Student: What stands out at this site on HybG, the bacterial hydrogenase-2 operon protein?

Tutor: A leucine in a loop, which several side chains of the starting binder gather around. The structures and outcomes we discuss are all computed, and none comes from an experiment.

Student: The target sequence is: MRSMCLAVPIKVVEVLEGQMAIGEQMGVQVEFSTALLGAVQLGDYVLVHTGIAIETLDEADAQETLSIWNELNSTLGS

The starting design, an 84-residue minibinder, is: SMFSEEVRREARRIIREIAEVWDRVEEAYENNEDVYEAIEEAARDLLEKLERLAEIAPELVEEFGDRIIMSFLMLVREILRAHQ

The two are predicted to dock like this:
């Protein structure tokens, strides 16, 4: 529950050739492979492990996860 | 796509299982369990899962296998550093 349910979604910001993409995760851009997914589009949310996208999330699930992270970050402050 | 739909689905399942290997090691540390035993079991499990992945998608293991192994070793290093 803790680690899998709290994985930080990555928002696709650029689709590259060769089944690769760039996404944004908490303000940092990361590159990953999309070879195991169907077509990905700008604005899609994905979960990535070791550079390989393994799951797409709908926006509601992604925003729910991001909301938890934002709440946690605001309470930790320091 | 270079992979069939069935291969993609099974490869995603195996990689999810690989990700869970990380979780088990972290959970053992957090729960004050024997981290050395957990690391040994996780390493065996990881190698078995990488072997399964290589059977259906050898190109993924060729391209990402070193990254997967190094990521696991970095976790082990962090756990052992914190355990001392």
């Amino acid at each position: 529950m803790r680690s899998m349910c709290l994985a930080v979604p990555i928002k696709v910001v650029e689709v590259l050739e060769g089944q690769m993409a760039i996404g944004e995760q908490m303000g940092v851009q990361v590159e990953f492979s999309t070879a195991l997914l169907g077509a990905v589009q700008l604005g899609d949310y994905v979960l990535v492990h070791t550079g390989i996208a393994i799951e797409t999330l709908d926006e509601a699930d992604a925003q729910e996860t991001l909301s938890i992270w934002n709440e946690l970050n605001s309470t930790l402050g320091s | 796509s270079m992979f069939s739909e069935e291969v993609r689905r099974e490869a995603r399942r195996i990689i999810r299982e690989i990700a869970e290997v990380w979780d088990r090691v972290e959970e053992a540390y957090e729960n004050n369990e024997d981290v050395y035993e957990a690391i040994e079991e996780a390493a065996r499990d990881l190698l078995e899962k990488l072997e399964r992945l290589a059977e259906i998608a050898p190109e993924l293991v060729e391209e990402f296998g070193d990254r997967i192994i190094m990521s696991f070793l970095m976790l082990v290093r962090e756990i052992l550093r914190a355990h001392q």

That leucine is the target's Leu36, and the binder approaches with its first and third helices. What does F64M do?

Tutor: It is predicted to be severely damaging. The binder's Phe64, in helix 3, rests against the target's Ser33, Gly51 and Ile52. With methionine, no reliable bound arrangement emerges. A flexible chain may replace the ring poorly in these particular surroundings.

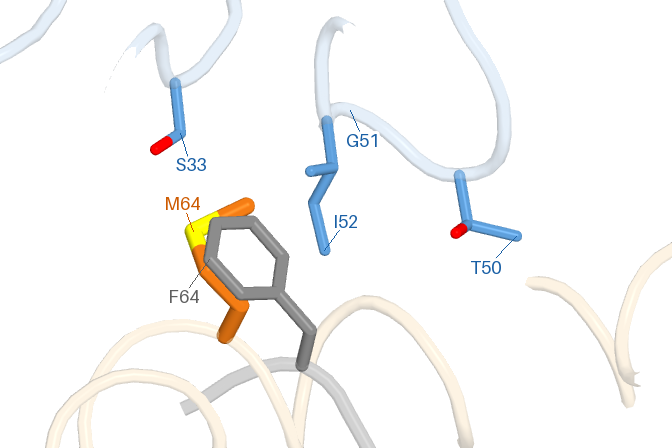
F64M beside target Ser33, Thr50, Gly51 and Ile52, with the old side chain gray, the new one orange and target residues blue. In every panel, a dashed line is a polar contact in that particular model; some don't hold up in repeat predictions, and the text doesn't count them.

Student: What about R8Y?

Tutor: Predicted binding is much weaker. Arg8, in the binder's first helix, lies against the target's Leu36, and the tyrosine mutant has no dependable placement. Arginine's slender stem can follow a leucine's surface, which a rigid ring may struggle to do.

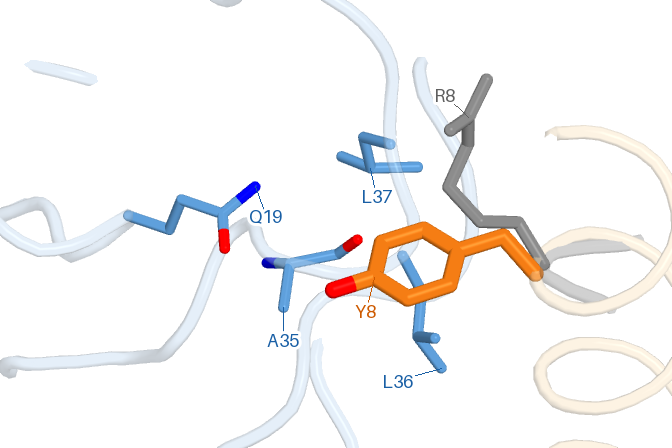
R8Y, overlaid on the earlier pose, near target Gln19, Ala35, Leu36 and Leu37.

Student: And R8V+I15L+I18T+F64Q?

Tutor: That mutant comes out far behind in the prediction, with its position on the target uncertain. Besides altering Arg8 and Phe64, it reshapes the binder's Ile15, which touches target His49, Ile52 and Ile54, and makes the peripheral Ile18 polar. The blame cannot be divided among them.

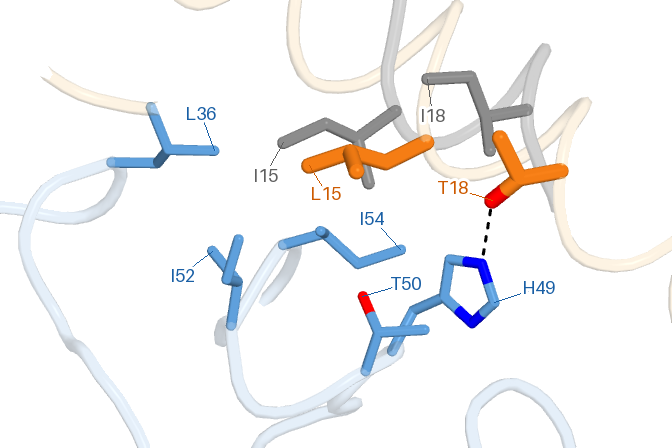
I15L and I18T with target Leu36, His49, Thr50, Ile52 and Ile54.

Student: How does L60Y fare?

Tutor: It is predicted to impair binding greatly. The binder's Leu60 meets target Leu36 from helix 3, and with tyrosine the complex is no longer convincingly modelled. I infer that a longer, hydroxyl-tipped ring fits this nonpolar spot badly.

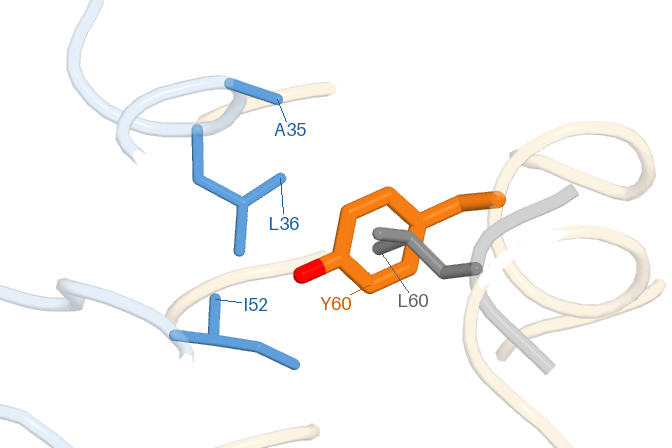
L60Y near target Ala35, Leu36 and Ile52.

Student: What happens with A11G?

Tutor: It is predicted to be advantageous and becomes the incumbent, our best design so far. Ala11 in helix 1 presses on target Leu36, whereas glycine only grazes it. The binder's Arg8 gains target Ala35, while its Ile15 loses target Ile52. Glycine usually destabilizes a helix, but removing the methyl may let the leucine settle more comfortably.

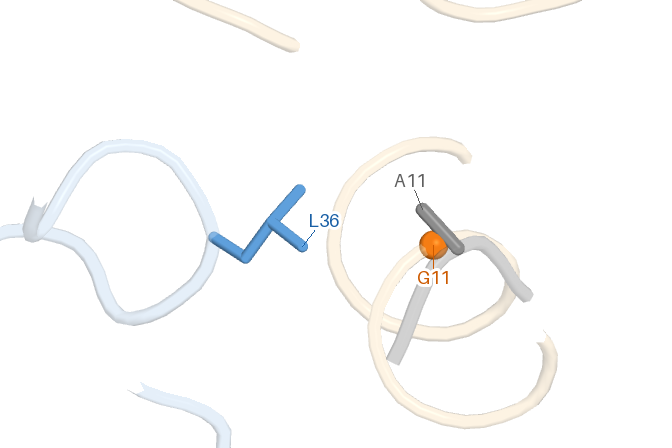
A11G opposite target Leu36.

Student: On that background, what of W22F+F64M+S71T+L73E?

Tutor: Predicted binding is stronger, so this is the new incumbent. Phe22 in helix 1 keeps tryptophan's contact with target His49 and adds Thr50. Thr71 in helix 3, with its extra methyl, leans on Thr50, which serine hardly reached. Met64 retains phenylalanine's partners, and position 73 stays off the target.

Elsewhere, the binder's Asp23 gains a hydrogen bond to target Ser3, and Glu27 reaches target Arg2. Ile15 trades the target's His49 for Ile52, while Phe3 loses Leu36 and Arg8 loses Ala35. Methionine at 64 fared badly alone, so its effect seems to depend on context, and no single change earns the credit.

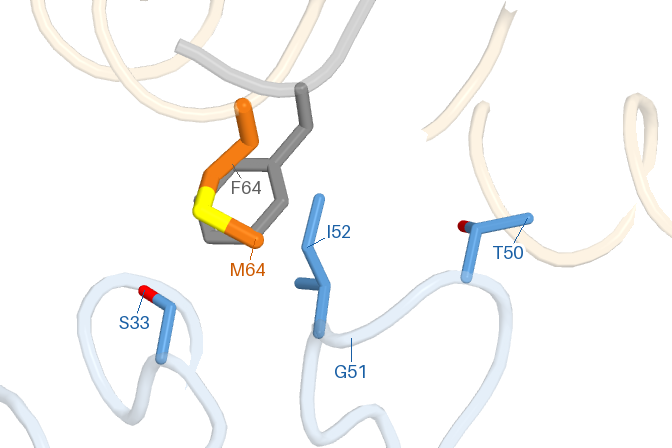
F64M with target Ser33, Thr50, Gly51 and Ile52.

Student: Where does R12F+F22Q+R67T+I68E land?

Tutor: Far behind in the prediction, without a trustworthy complex. The binder's Arg12, in helix 1, hydrogen-bonds to the backbone of target Leu36 and lies against Leu36 and Ile54. Arg67, in helix 3, bonds to the backbone of target Glu31. Phenylalanine cannot donate such a bond, and threonine is probably too short. Gln22 and Glu68 also put polar groups where nonpolar ones covered target Thr50. Any of these could matter.

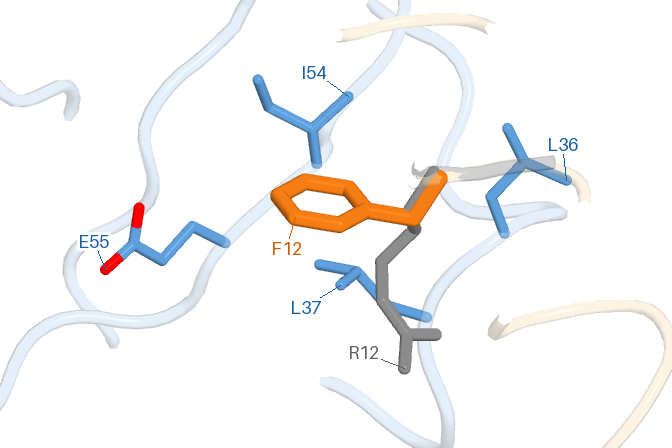
R12F, overlaid on the earlier pose, near target Leu36, Leu37, Ile54 and Glu55.

Student: Take F3L+R12G+L60F+R67K.

Tutor: It is predicted to bind far worse, and its docking is unresolved. The binder's Phe3, in the opening loop, gives up the ring that touches target Ala35. Glycine removes Arg12's side chain, Phe60 brings more bulk toward target Leu36 and Ile52, and lysine keeps Arg67's charge with a smaller head. Disturbing so much around the leucine is a plausible cause.

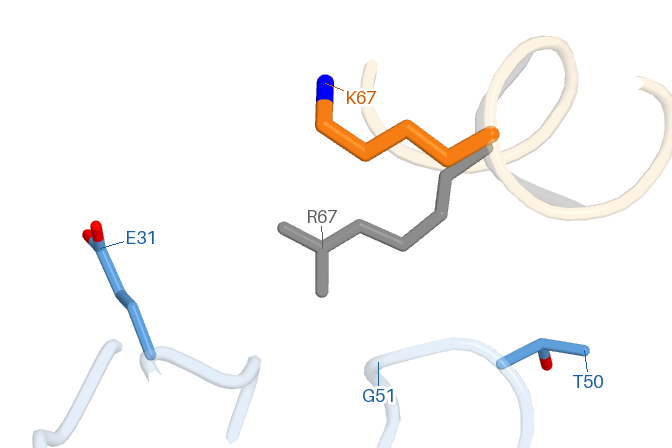
R67K, overlaid on the earlier pose, near target Glu31, Thr50 and Gly51.

Student: What about F3Y+I15V+E17Q+I68V?

Tutor: This set is predicted to improve binding and takes over as the incumbent. Tyr3 stays on target Ala35, and Val15 keeps target Ile52 and Ile54. Val68 holds target Thr50 but lets go of Ile52, while the binder's Met64 now reaches target Met20. Position 17 has no lasting contact either way. Slightly smaller branched side chains may let the helices seat better, though no change is isolated.

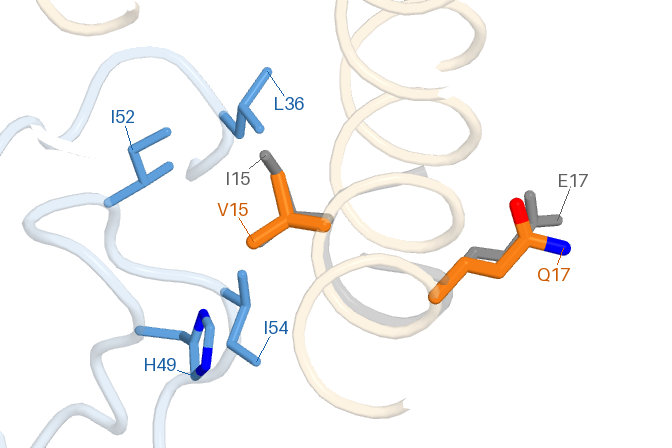
I15V and E17Q with target Leu36, His49, Ile52 and Ile54.

Student: And E78L?

Tutor: It is predicted to be tolerated, with about the same outcome, so the incumbent stays. Neither side chain at this helix 3 position holds the target steadily. The binder's Met64 slips off target Met20 and its Asp23 packs less against target Ser3, at no evident cost.

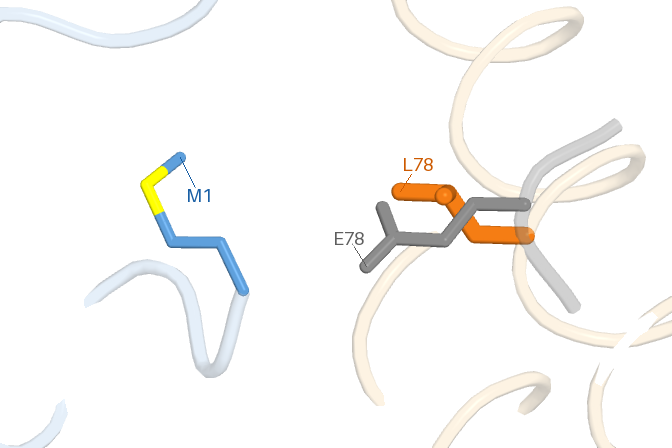
E78L shown with target Met1.

Student: How about D23P+E26R+L60I+R67Y?

Tutor: Predicted binding is far weaker. Pro23 loses the hydrogen bond to target Ser3 and may distort helix 1. Arg26 abandons target Arg2, as like charges would suggest, and the binder's Glu30 loses its salt bridge there too. Tyr67 touches target Thr50 and Gly51 but drops the Glu31 bond, and Met64 loses target Met20 and Ser33. Ile60 adds target Ala35, which apparently cannot compensate.

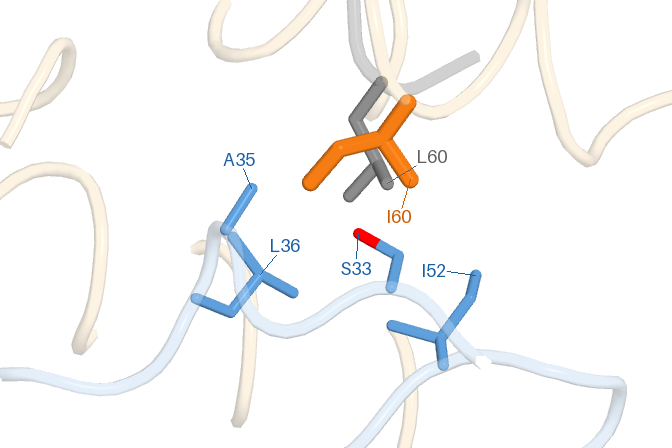
L60I among target Ser33, Ala35, Leu36 and Ile52.

Student: What does S1Y+R8F+R12H+A19E do?

Tutor: It is predicted to be heavily damaging, and no credible pose remains. In the incumbent, Ser1 bonds through its backbone to target Gln19, Arg8 spans target Leu36 and Leu37, and Ala19 sits against target His49. Rings replacing both arginines could spoil the fit around Leu36, and glutamate could crowd His49, but the effects are inseparable.

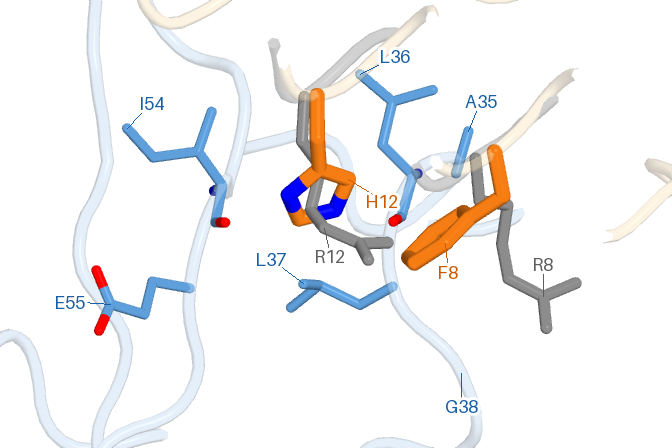
R8F and R12H, overlaid on the earlier pose, near target Ala35, Leu36, Leu37, Gly38, Ile54 and Glu55.

Student: And E63P?

Tutor: Predicted binding is essentially unchanged, and the incumbent stands. The binder's Glu63 only brushes target Gly18. Proline gives that up, and Met64 again loses target Met20, so both contacts look dispensable. The contacts do not explain why helix 3 accepts a proline.

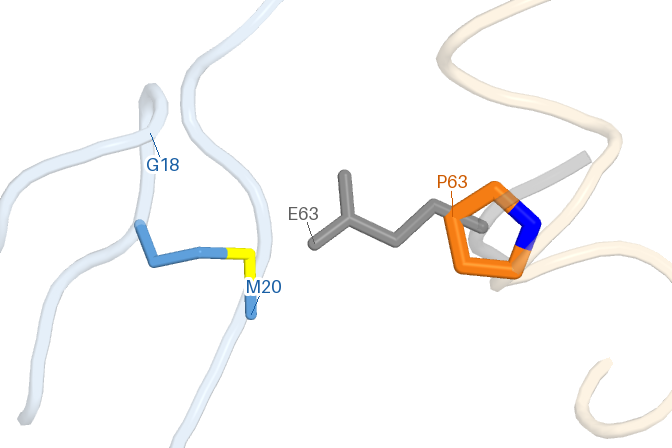
E63P near target Gly18 and Met20.

Student: What of R8N+R67K+V68A+L75V?

Tutor: It comes out a long way behind in the prediction. Asn8 keeps target Leu36 but not Leu37. Lys67 preserves the bond to target Glu31 yet loses Gly51. Ala68 still touches target Thr50, but the binder's Thr71 no longer does, and Asp23 packs less against target Ser3. Position 75 remains clear of the target. Together, the shorter side chains seem to thin the packing.

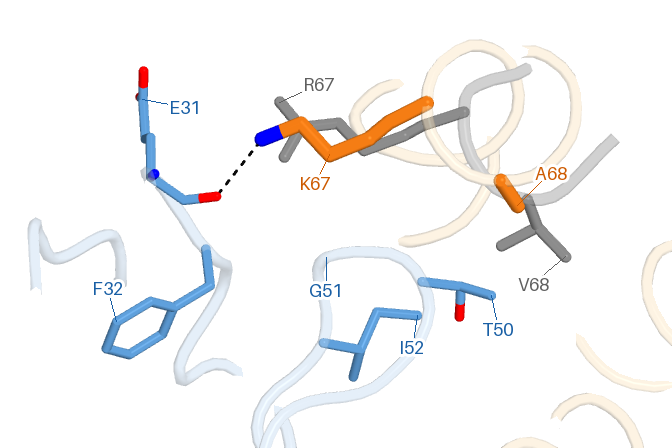
R67K and V68A with target Glu31, Phe32, Thr50, Gly51 and Ile52.

Student: What does R8I do alone?

Tutor: It is predicted to bind worse. Isoleucine keeps target Leu36 but loses Leu37, suggesting that arginine's reach matters. The binder does gain hydrogen bonds from Ser1 and Arg12 to the backbones of target Ala35 and Ile54, respectively, and a salt bridge from Arg16 to target Glu55. Extra polar contacts do not guarantee a better prediction.

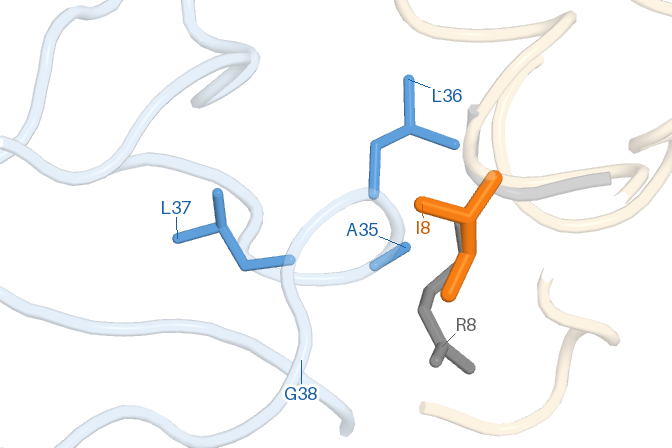
R8I beside target Ala35, Leu36, Leu37 and Gly38.

Student: And R8N+I18Q+E63Q+V68I?

Tutor: This is predicted to impair binding sharply, leaving the binder's placement in doubt. Its Ile18 and Glu63 merely skim target His49 and Gly18, and Ile68 restores the original residue over target Thr50. Given R8I, I suspect the loss of Arg8, without proof.

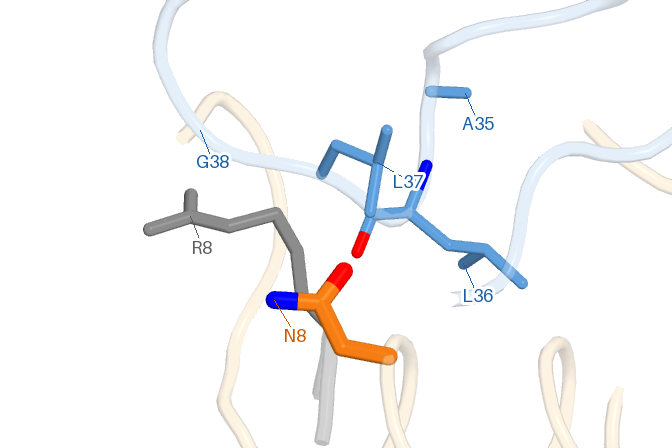
R8N, overlaid on the earlier pose, near target Ala35, Leu36, Leu37 and Gly38.

Student: How does R12Y+E26D+E30L+T71L fare?

Tutor: Predicted binding is much weaker, with no well-defined complex. Tyrosine displaces the arginine bonded to target Leu36. Facing target Arg2, Asp26 is shorter than glutamate and Leu30 cannot form a salt bridge. Leu71 adds bulk at target Thr50. Each is a possible culprit.

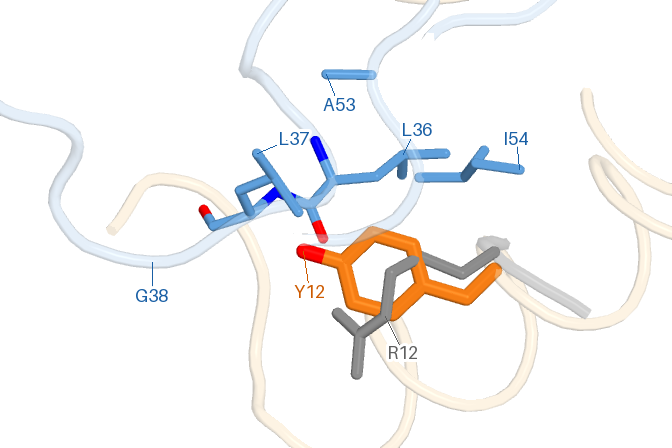
R12Y, overlaid on the earlier pose, near target Leu36, Leu37, Gly38, Ala53 and Ile54.

Student: Which design is best overall?

Tutor: The one carrying A11G, W22F+F64M+S71T+L73E and F3Y+I15V+E17Q+I68V. It is predicted to bind far better than the start, with a confidently modelled interface.

Its sequence is: SMYSEEVRREGRRIVRQIAEVFDRVEEAYENNEDVYEAIEEAARDLLEKLERLAEIAPELVEEMGDRVIMTFEMLVREILRAHQ

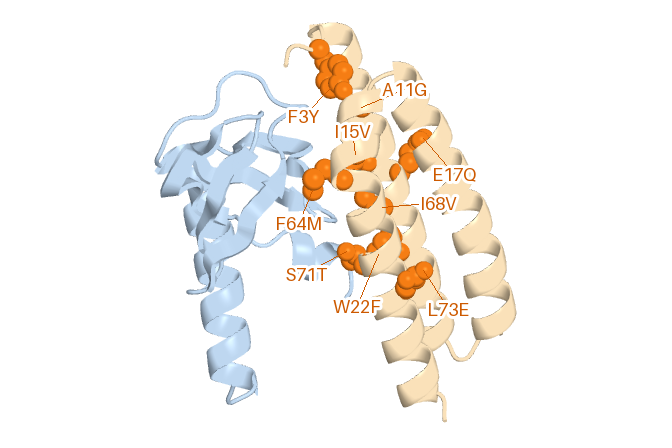
The final complex, with the target pale blue, the binder pale orange and side chains that differ from the start as orange spheres.

Student: So what does this target want from a binder?

Tutor: Around the target's Leu36, the predictions favor long arginines at binder positions 8 and 12, leucine at 60 and the room left by glycine at 11. Single changes support the choices at 8, 11 and 60, while the rest come from combinations.

Across the target's His49 to Ile54, they favor modest, largely nonpolar side chains: Val15, Ala19, Phe22, Met64, Val68 and Thr71. At the edges, the favored design has Tyr3 on target Ala35, arginines at 16 and 67 bonding to the target's backbone, Asp23 at target Ser3, and glutamates at 26 and 30 facing target Arg2.

They argue against rings at 8, 12 or 60, shorter side chains at 8, and combinations that put charge into the nonpolar patch or strip the acids facing the target's Arg2.